# An antibody Fv against an XRE family transcriptional regulator

The binder covers the end of one helix, the short loop that follows it and the face of a later helix on an XRE family transcriptional regulator from Nitrobacteraceae. Its heavy chain (HC) makes most of the contact, with the light chain (LC) at one edge. All structures and binding effects here are inferred by computation, not observed in experiments.

Target: MVNVAAPIITPAQLRAARAWLGWTQMELSARAGVSKRPIVRYELGRSVPHPETLAALQRALESAGIRFHFVGMMGKGISVL

Starting Fv: VH: EVQLQQSGAELVKAGASVKLSCPASGLKFTFYFMHWVKQRPEQGLEWIGRIDPGDGNTKFDPKFQGKATITADTSSNTAYLQLSSLTSEDTAVYYCARAWGQILDYWGQGTTLTVSS VL: DIQMTQSSSSFSVSLGDRVTITCKATEDIISKLAWYQQKPGSAPRLLISGASTLQTGVPSRFSGSGSGKDYTLSITSLQTEDVATYYCQQTKGLLFTFGGGTKLEIK

Here is the predicted structure of the unmutated complex.
């Protein structure tokens, strides 16, 4: 088990990545195989999804060309490949 | 540990309907799409469709529209596949599988359906 | 829809062989491809995603490669437990499509 917390993408990074790709929350949901509900709640700041769910969302966005940037544990932006 | 414990074998007469079940454990059921896949004897895999168990939204391969219905019960963490107007072409093993991205990383053991005349 | 073709339905193989299974898509799928292994009487098992990324627990004698429309699964030094049917699946589209499968049989 890894006890060192890996940085997690922020709601702001998630929204920015979706907007860059022109994806709705439903399109991200379909690409990640993840229900739309945890996406909506995370972007609203209502909850933090399970780590496996966040990984699926991040993987889907990275597969579409998004790169996420962190300073330490703090998400700081996105870029595109 | 993720487990998809599918219901037991079914023997059903042609023309009838059947409802196959896929109880899930070891995951947040409402967070992940659940898929159904058909495999006829000695044949390949055919994707039937999937459900978002969080809101009940479904999508199907066009070949199965009108044949298959997919539902989910969040109180029992169970996905269902209903097949109508059964024919011998429906004799197959039916798998449920959990999606992660666009891949199926956990599969049930399969339910054998035999359609008799 | 994106269709997937595995041109060989079966191979006769010997233990220790290098085996290559091919899969062709009807359009460029940008390495968005998965491979599954199915042993008789069992559910399929995910082996490879993203054309070349091995899943945890998959022996290193398995590898995936390819680009565009053409992809391969390779097994070096075939073992008894590798006797199975192998399916490719494109992961680019939202409708799932599988190749027809390639069965390995010991001669």
């Amino acid at each position: 088990m890894v006890n060192v917390a890996a940085p997690i993408i922020t709601p702001a990074q998630l929204r920015a990545a979706r907007a860059w790709l022109g994806w709705t929350q439903m399109e991200l949901s379909a690409r990640a195989g993840v229900s739309k509900r945890p996406i909506v709640r995370y972007e609203l700041g209502r909850s933090v999804p399970h780590p496996e769910t966040l990984a699926a969302l991040q993987r889907a966005l990275e597969s579409a060309g998004i790169r996420f940037h962190f300073v330490g544990m703090m998400g700081k932006g996105i870029s595109v490949l | 540990e993720v487990q998809l414990q599918q219901s037991g074998a079914e023997l059903v007469k042609a023309g009838a309907s059947v409802k196959l079940s896929c109880p899930a454990s070891g995951l947040k059921f409402t967070f992940y799409f659940m898929h159904w896949v058909k495999q006829r004897p000695e044949q390949g895999l055919e994707w039937i469709g999937r459900i978002d168990p969080g809101d009940g939204n479904t999508k199907f391969d066009p070949k199965f529209q009108g044949k298959a219905t997919i539902t989910a019960d969040t109180s029992s963490n169970t996905a269902y596949l209903q097949l109508s107007s059964l024919t011998s072409e429906d004799t197959a093993v039916y798998y449920c599988a959990r999606a992660w991205g666009q891949i199926l990383d956990y599969w049930g053991q399969g339910t054998t359906l035999t359609v008799s005349s | 829809d994106i269709q997937m073709t595995q041109s060989s339905s079966s191979f006769s193989v010997s233990l220790g062989d290098r085996v290559t299974i091919t899969c062709k898509a009807t359009e460029d799928i940008i390495s968005k491809l998965a491979w599954y292994q199915q042993k008789p009487g069992s559910a399929p098992r995910l082996l490879i995603s993203g054309a070349s990324t091995l899943q945890t627990g998959v022996p290193s004698r398995f590898s995936g490669s390819g680009s565009g429309k053409d992809y391969t699964l390779s097994i070096t030094s075939l073992q008894t437990e590798d006797v199975a049917t192998y399916y490719c699946q494109q992961t680019k589209g939202l409708l799932f499509t599988f190749g027809g499968g390639t069965k390995l049989e010991i001669k």

Numbering is sequential along each chain. Binder residues are marked HC or LC, and unmarked residues belong to the target.

## The heavy-chain loops around the target's helix and turn

The first trial is HC Q102Y, in CDR-H3, where the glutamine only grazes A30 and R31. In short, binding is likely much worse. The model cannot place the variant reliably, so poor accommodation of the ring is only a guess.

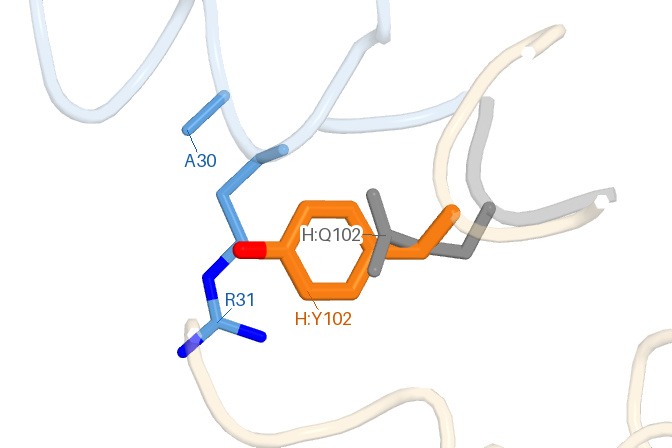
HC Q102Y near A30 and R31, with the old side chain gray, the new one orange and target residues blue. These views use one predicted model apiece and draw its polar contacts as dashes; a bond that most other predictions lack is treated as absent in the text.

HC Y32V removes a CDR-H1 tyrosine that lies against V34 and hydrogen-bonds to E52 and T53. The predicted interaction keeps about the strength of the starting design. The pose shifts, however, and valine only brushes S35. HC F31 and HC F33 lose their backbone bonds to the target loop but find new packing, the former against R37 and R41, which may compensate.

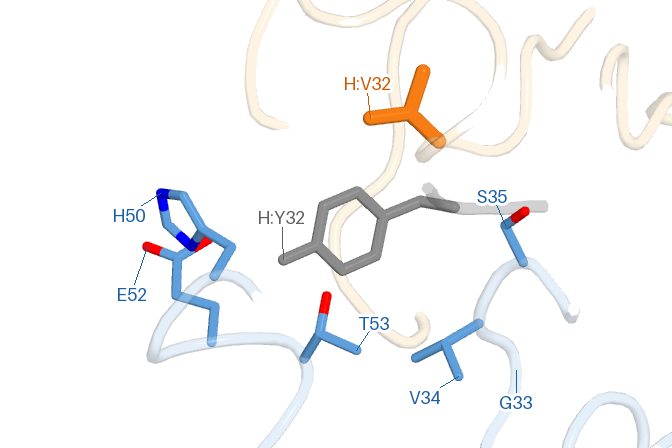
HC Y32V with G33, V34, S35, H50, E52 and T53.

HC G54R puts a long, charged side chain on a CDR-H2 glycine that just reaches S35. It is likely a major setback. No dependable pose emerges, though crowding or repulsion from nearby K36, R37 and R41 would be plausible.

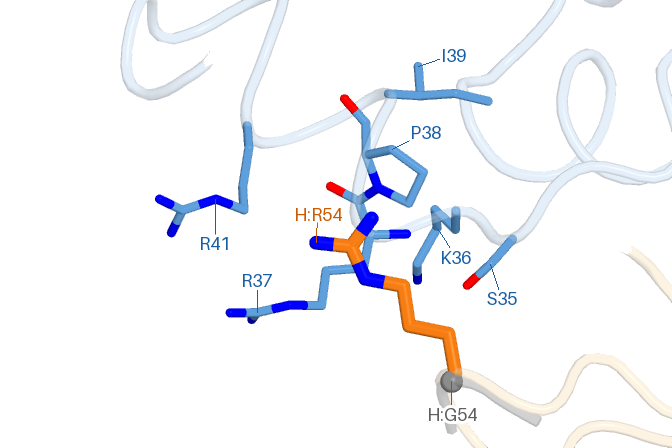
HC G54R, laid onto the earlier design's pose, beside S35 through I39 and R41.

HC Y32F takes only the hydroxyl off the tyrosine that contacts V34, E52 and T53. The upshot is improved predicted binding, and this becomes the best design so far. The ring rests against all three residues without the hydrogen bonds, and HC K28 gains contact with H50. Perhaps those bonds never repaid the cost of taking the hydroxyl out of water, while the ring preserves packing that valine gives up.

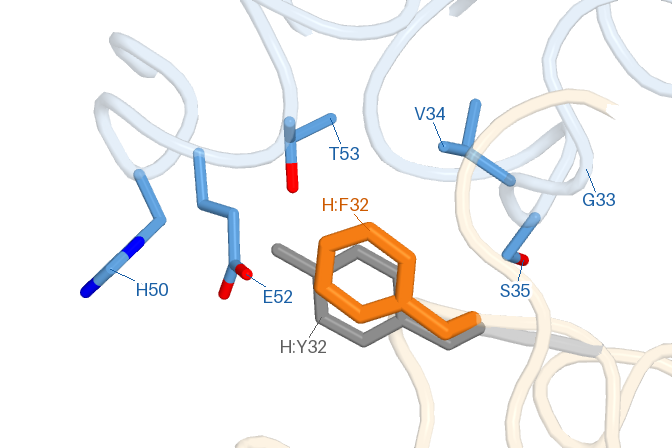
HC Y32F with G33, V34, S35, H50, E52 and T53.

Next door, HC F33H replaces a ring that covers S29, A30, G33 and V34, at a position whose backbone bonds to G33. According to the prediction, this variant binds better than the best design so far, so it is carried forward. Histidine keeps the G33 bond and adds hydrogen bonds to S29 and the V34 backbone, although HC K28 leaves H50. A polar ring may suit this partly polar surface.

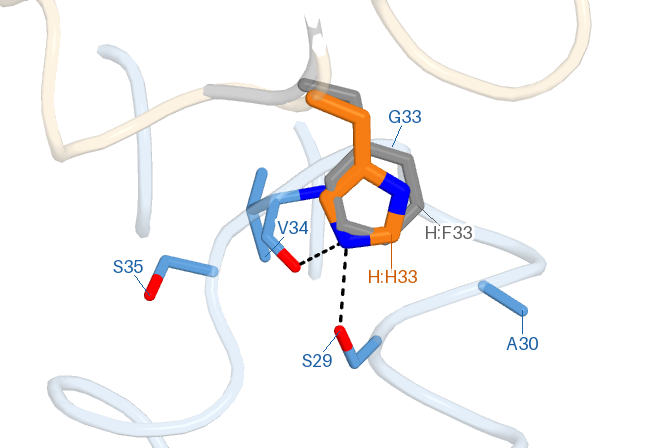
HC F33H against S29, A30, G33, V34 and S35.

## CDR-H3 and CDR-H2 on either side of the target loop

HC G101F adds a ring to a glycine whose backbone bonds to A32. The short answer is likely much worse binding. Yet the phenylalanine reaches R59, A60 and S63, and its backbone bonds to both A32 and G33. These contacts do not explain the loss.

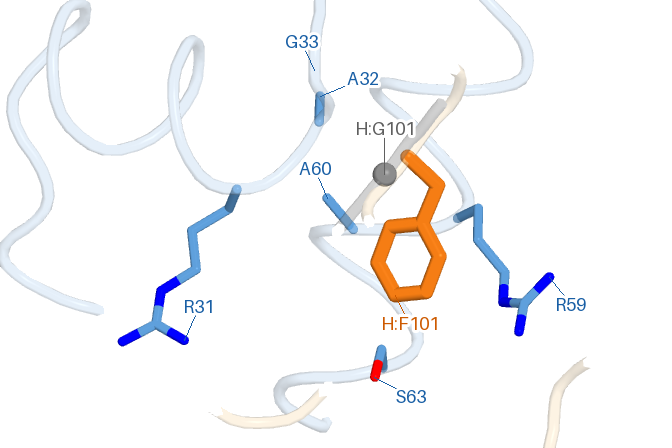
HC G101F between R31, A32 and G33 and the helix bearing R59, A60 and S63.

HC A99T enlarges an alanine that sits just within reach of G33. The modelled interaction loses strength against the best design so far. Threonine makes fuller contact with G33, but a branched, polar side chain may fit awkwardly so close to the target's backbone.

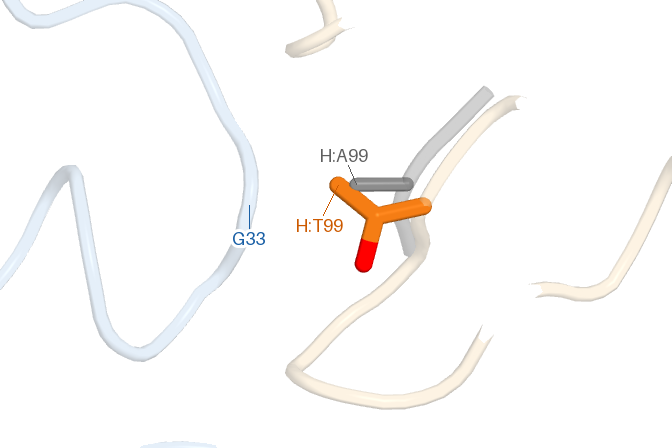
HC A99T beside G33.

HC D52Q lengthens and neutralizes a CDR-H2 aspartate that nestles against S35 and hydrogen-bonds to it and to the K36 backbone. This is likely a severe setback. The variant has no trustworthy pose. I suspect the short carboxylate suits this helix start, where backbone NH groups tend to be free, although length and charge changed together.

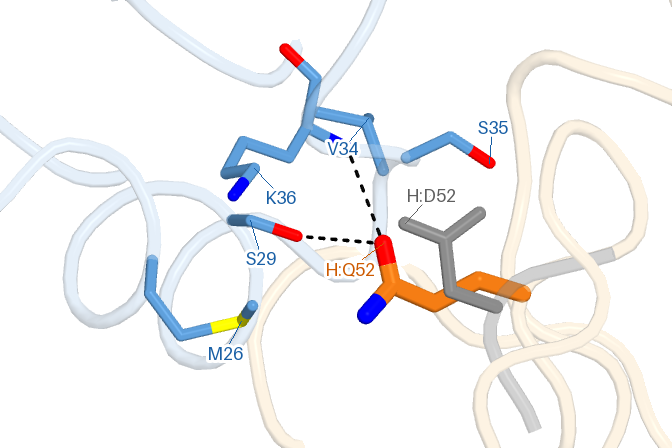
HC D52Q with M26, S29, V34, S35 and K36.

## The rim and the center of the contact

HC F31N changes a CDR-H1 phenylalanine that now leans on H50 and bonds through its backbone to S35. The bottom line is improved predicted binding, making HC F31N/Y32F/F33H the best design so far. Asparagine retains the backbone bond and adds a hydrogen bond to T53, while HC K28 returns to H50. It may be supplying T53 with the polar partner that left with the tyrosine hydroxyl.

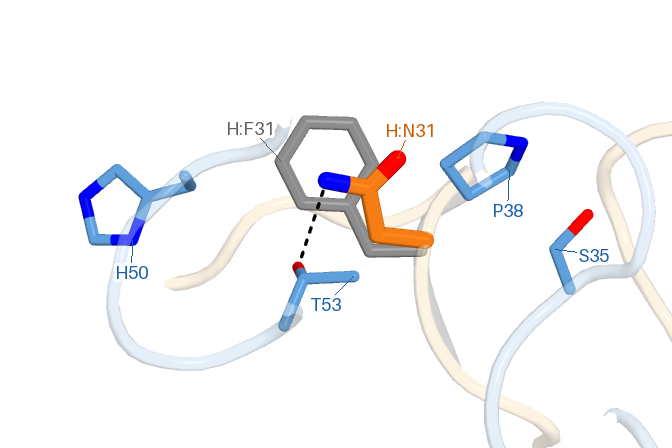
HC F31N with S35, P38, H50 and T53.

HC G101F is tried on this background, where the glycine backbone bonds to both A32 and G33. The prediction has it binding about as well as the best design so far, and glycine stays. The ring again meets R59, A60 and S63, but the G33 bond goes, as do the contacts of HC K28 with H50 and of the HC H33 ring with V34. Gains and losses may cancel here, though why the earlier background fares so differently is unclear.

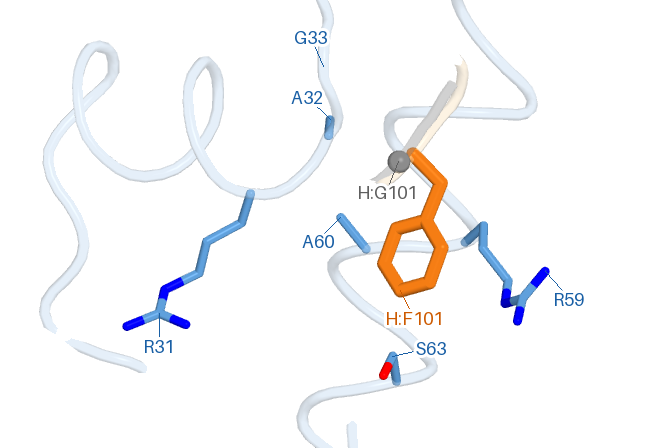
HC G101F with R31, A32, G33, R59, A60 and S63.

HC T30Y alters a CDR-H1 residue whose contact is a backbone hydrogen bond to S35. In brief, there is likely no change, and threonine is retained. The bond survives and the ring finds no partner, suggesting that the side chain matters little here.

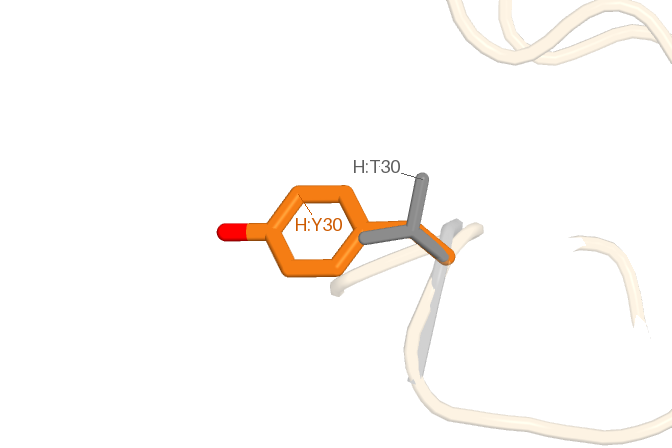
HC T30Y, with no target residue close enough to be drawn.

HC H33L removes the histidine that hydrogen-bonds to S29 and the V34 backbone while lying over G33 and V34. The computed interaction holds its strength, and the mutation is not adopted. Leucine keeps that packing and the backbone bond to G33, while LC L94 loses A30. Histidine's side-chain bonds therefore look dispensable.

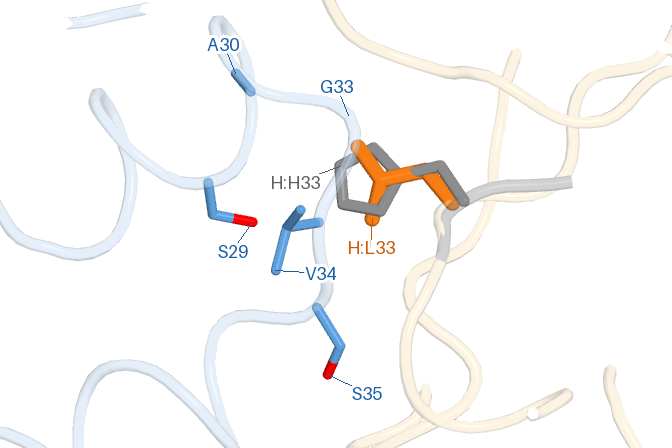
HC H33L against S29, A30, G33, V34 and S35.

HC H33F swaps the same histidine, with its bonds to S29 and V34, back to the starting residue. It is likely a wash, so histidine remains. Phenylalanine spreads across S29, A30 and G33 through S35 and keeps the G33 backbone bond, while HC Q102 loses R31. Broader packing may offset the missing polar bonds. Histidine's earlier advantage does not reappear with HC N31 present, so it may depend on context.

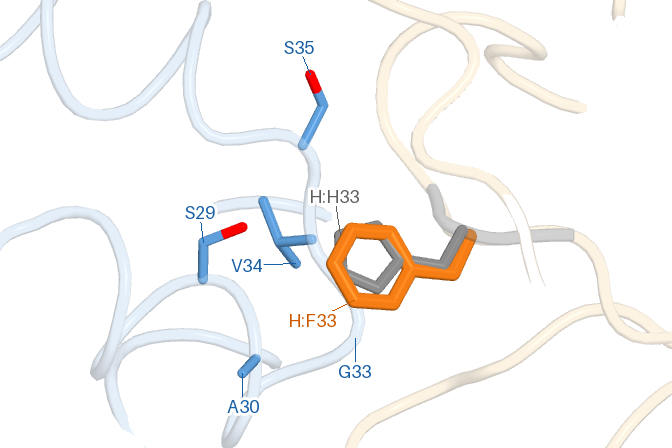
HC H33F against S29, A30, G33, V34 and S35.

## CDR-H3 between the two helices

HC Q102Y is tested with the glutamine now resting against R31. The net result is far poorer predicted binding. Tyrosine contacts and hydrogen-bonds to S63 instead, and HC A99 meets G33, but LC L94 loses both A30 and R31, and the HC H33 ring loses V34. The bulky ring may disturb the fit along that helix, which would also agree with the first trial.

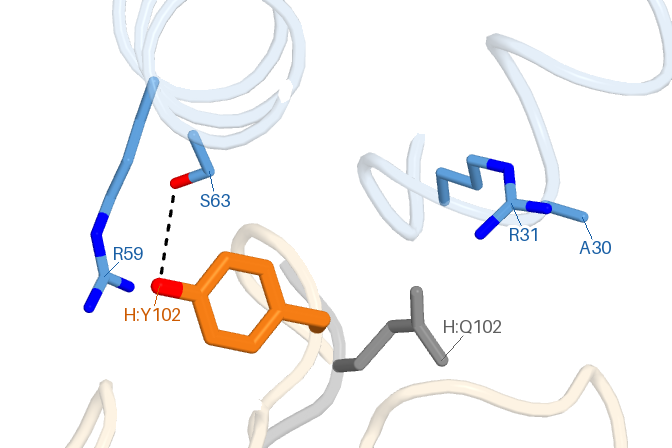
HC Q102Y with A30, R31, R59 and S63.

HC R98N shortens and neutralizes the arginine that forms a salt bridge with E52. By the prediction, the variant binds far worse than the best design so far. Asparagine makes no lasting target contact, and HC W100 loses A55 and its bond to the E52 backbone. HC D105 moves from its like-charge encounter with E52 into a salt bridge with R59, and HC N31 meets P38, but these do not make up the loss. The arginine probably both pairs with E52 and helps seat the tryptophan.

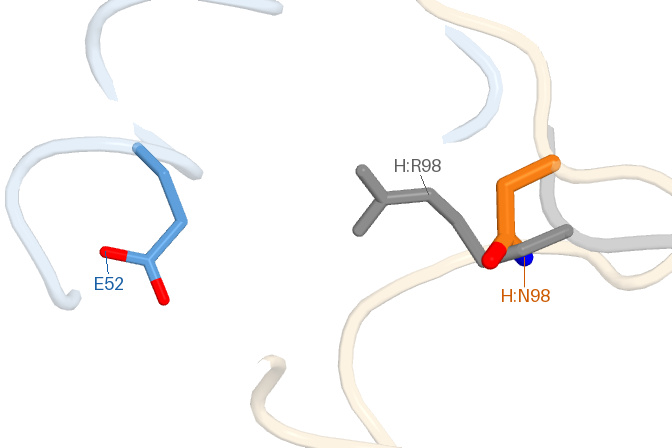
HC R98N beside E52.

## What this surface wants

The overall best is HC F31N/Y32F/F33H, which has a confidently modelled interface and is predicted to bind far better than the start.

Final Fv: VH: EVQLQQSGAELVKAGASVKLSCPASGLKFTNFHMHWVKQRPEQGLEWIGRIDPGDGNTKFDPKFQGKATITADTSSNTAYLQLSSLTSEDTAVYYCARAWGQILDYWGQGTTLTVSS VL: DIQMTQSSSSFSVSLGDRVTITCKATEDIISKLAWYQQKPGSAPRLLISGASTLQTGVPSRFSGSGSGKDYTLSITSLQTEDVATYYCQQTKGLLFTFGGGTKLEIK

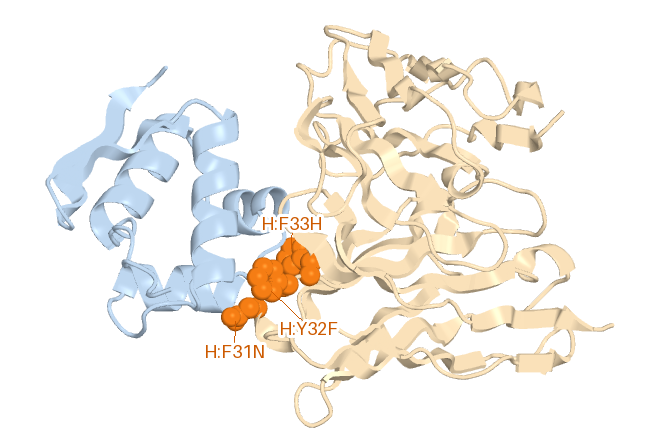
The final complex, with the target pale blue, the binder pale orange and the side chains that differ from the start as orange spheres.

The predictions favor a binder that follows the target's G33 to S35 loop with backbone hydrogen bonds, from HC T30, HC N31, HC H33 and HC G101. Around these, they favor a small polar residue at HC 31 for T53, and a ring without a hydroxyl at HC 32 for V34, E52 and T53. HC 33 accepts histidine, leucine or phenylalanine in the final background, and HC 30 takes threonine or tyrosine.

They also favor keeping the short acid HC D52 at S35 and K36, and the long base HC R98 at E52. HC W100 along the later helix and LC L94 against A30 and R31 provide packing, although neither was mutated.

The changes to avoid are the loss of either charged anchor, arginine at HC 54, threonine at HC 99 and tyrosine at HC 102. Phenylalanine at HC 101 is at best neutral. On this surface, extra bulk that reaches more of the target brings no predicted gain by itself.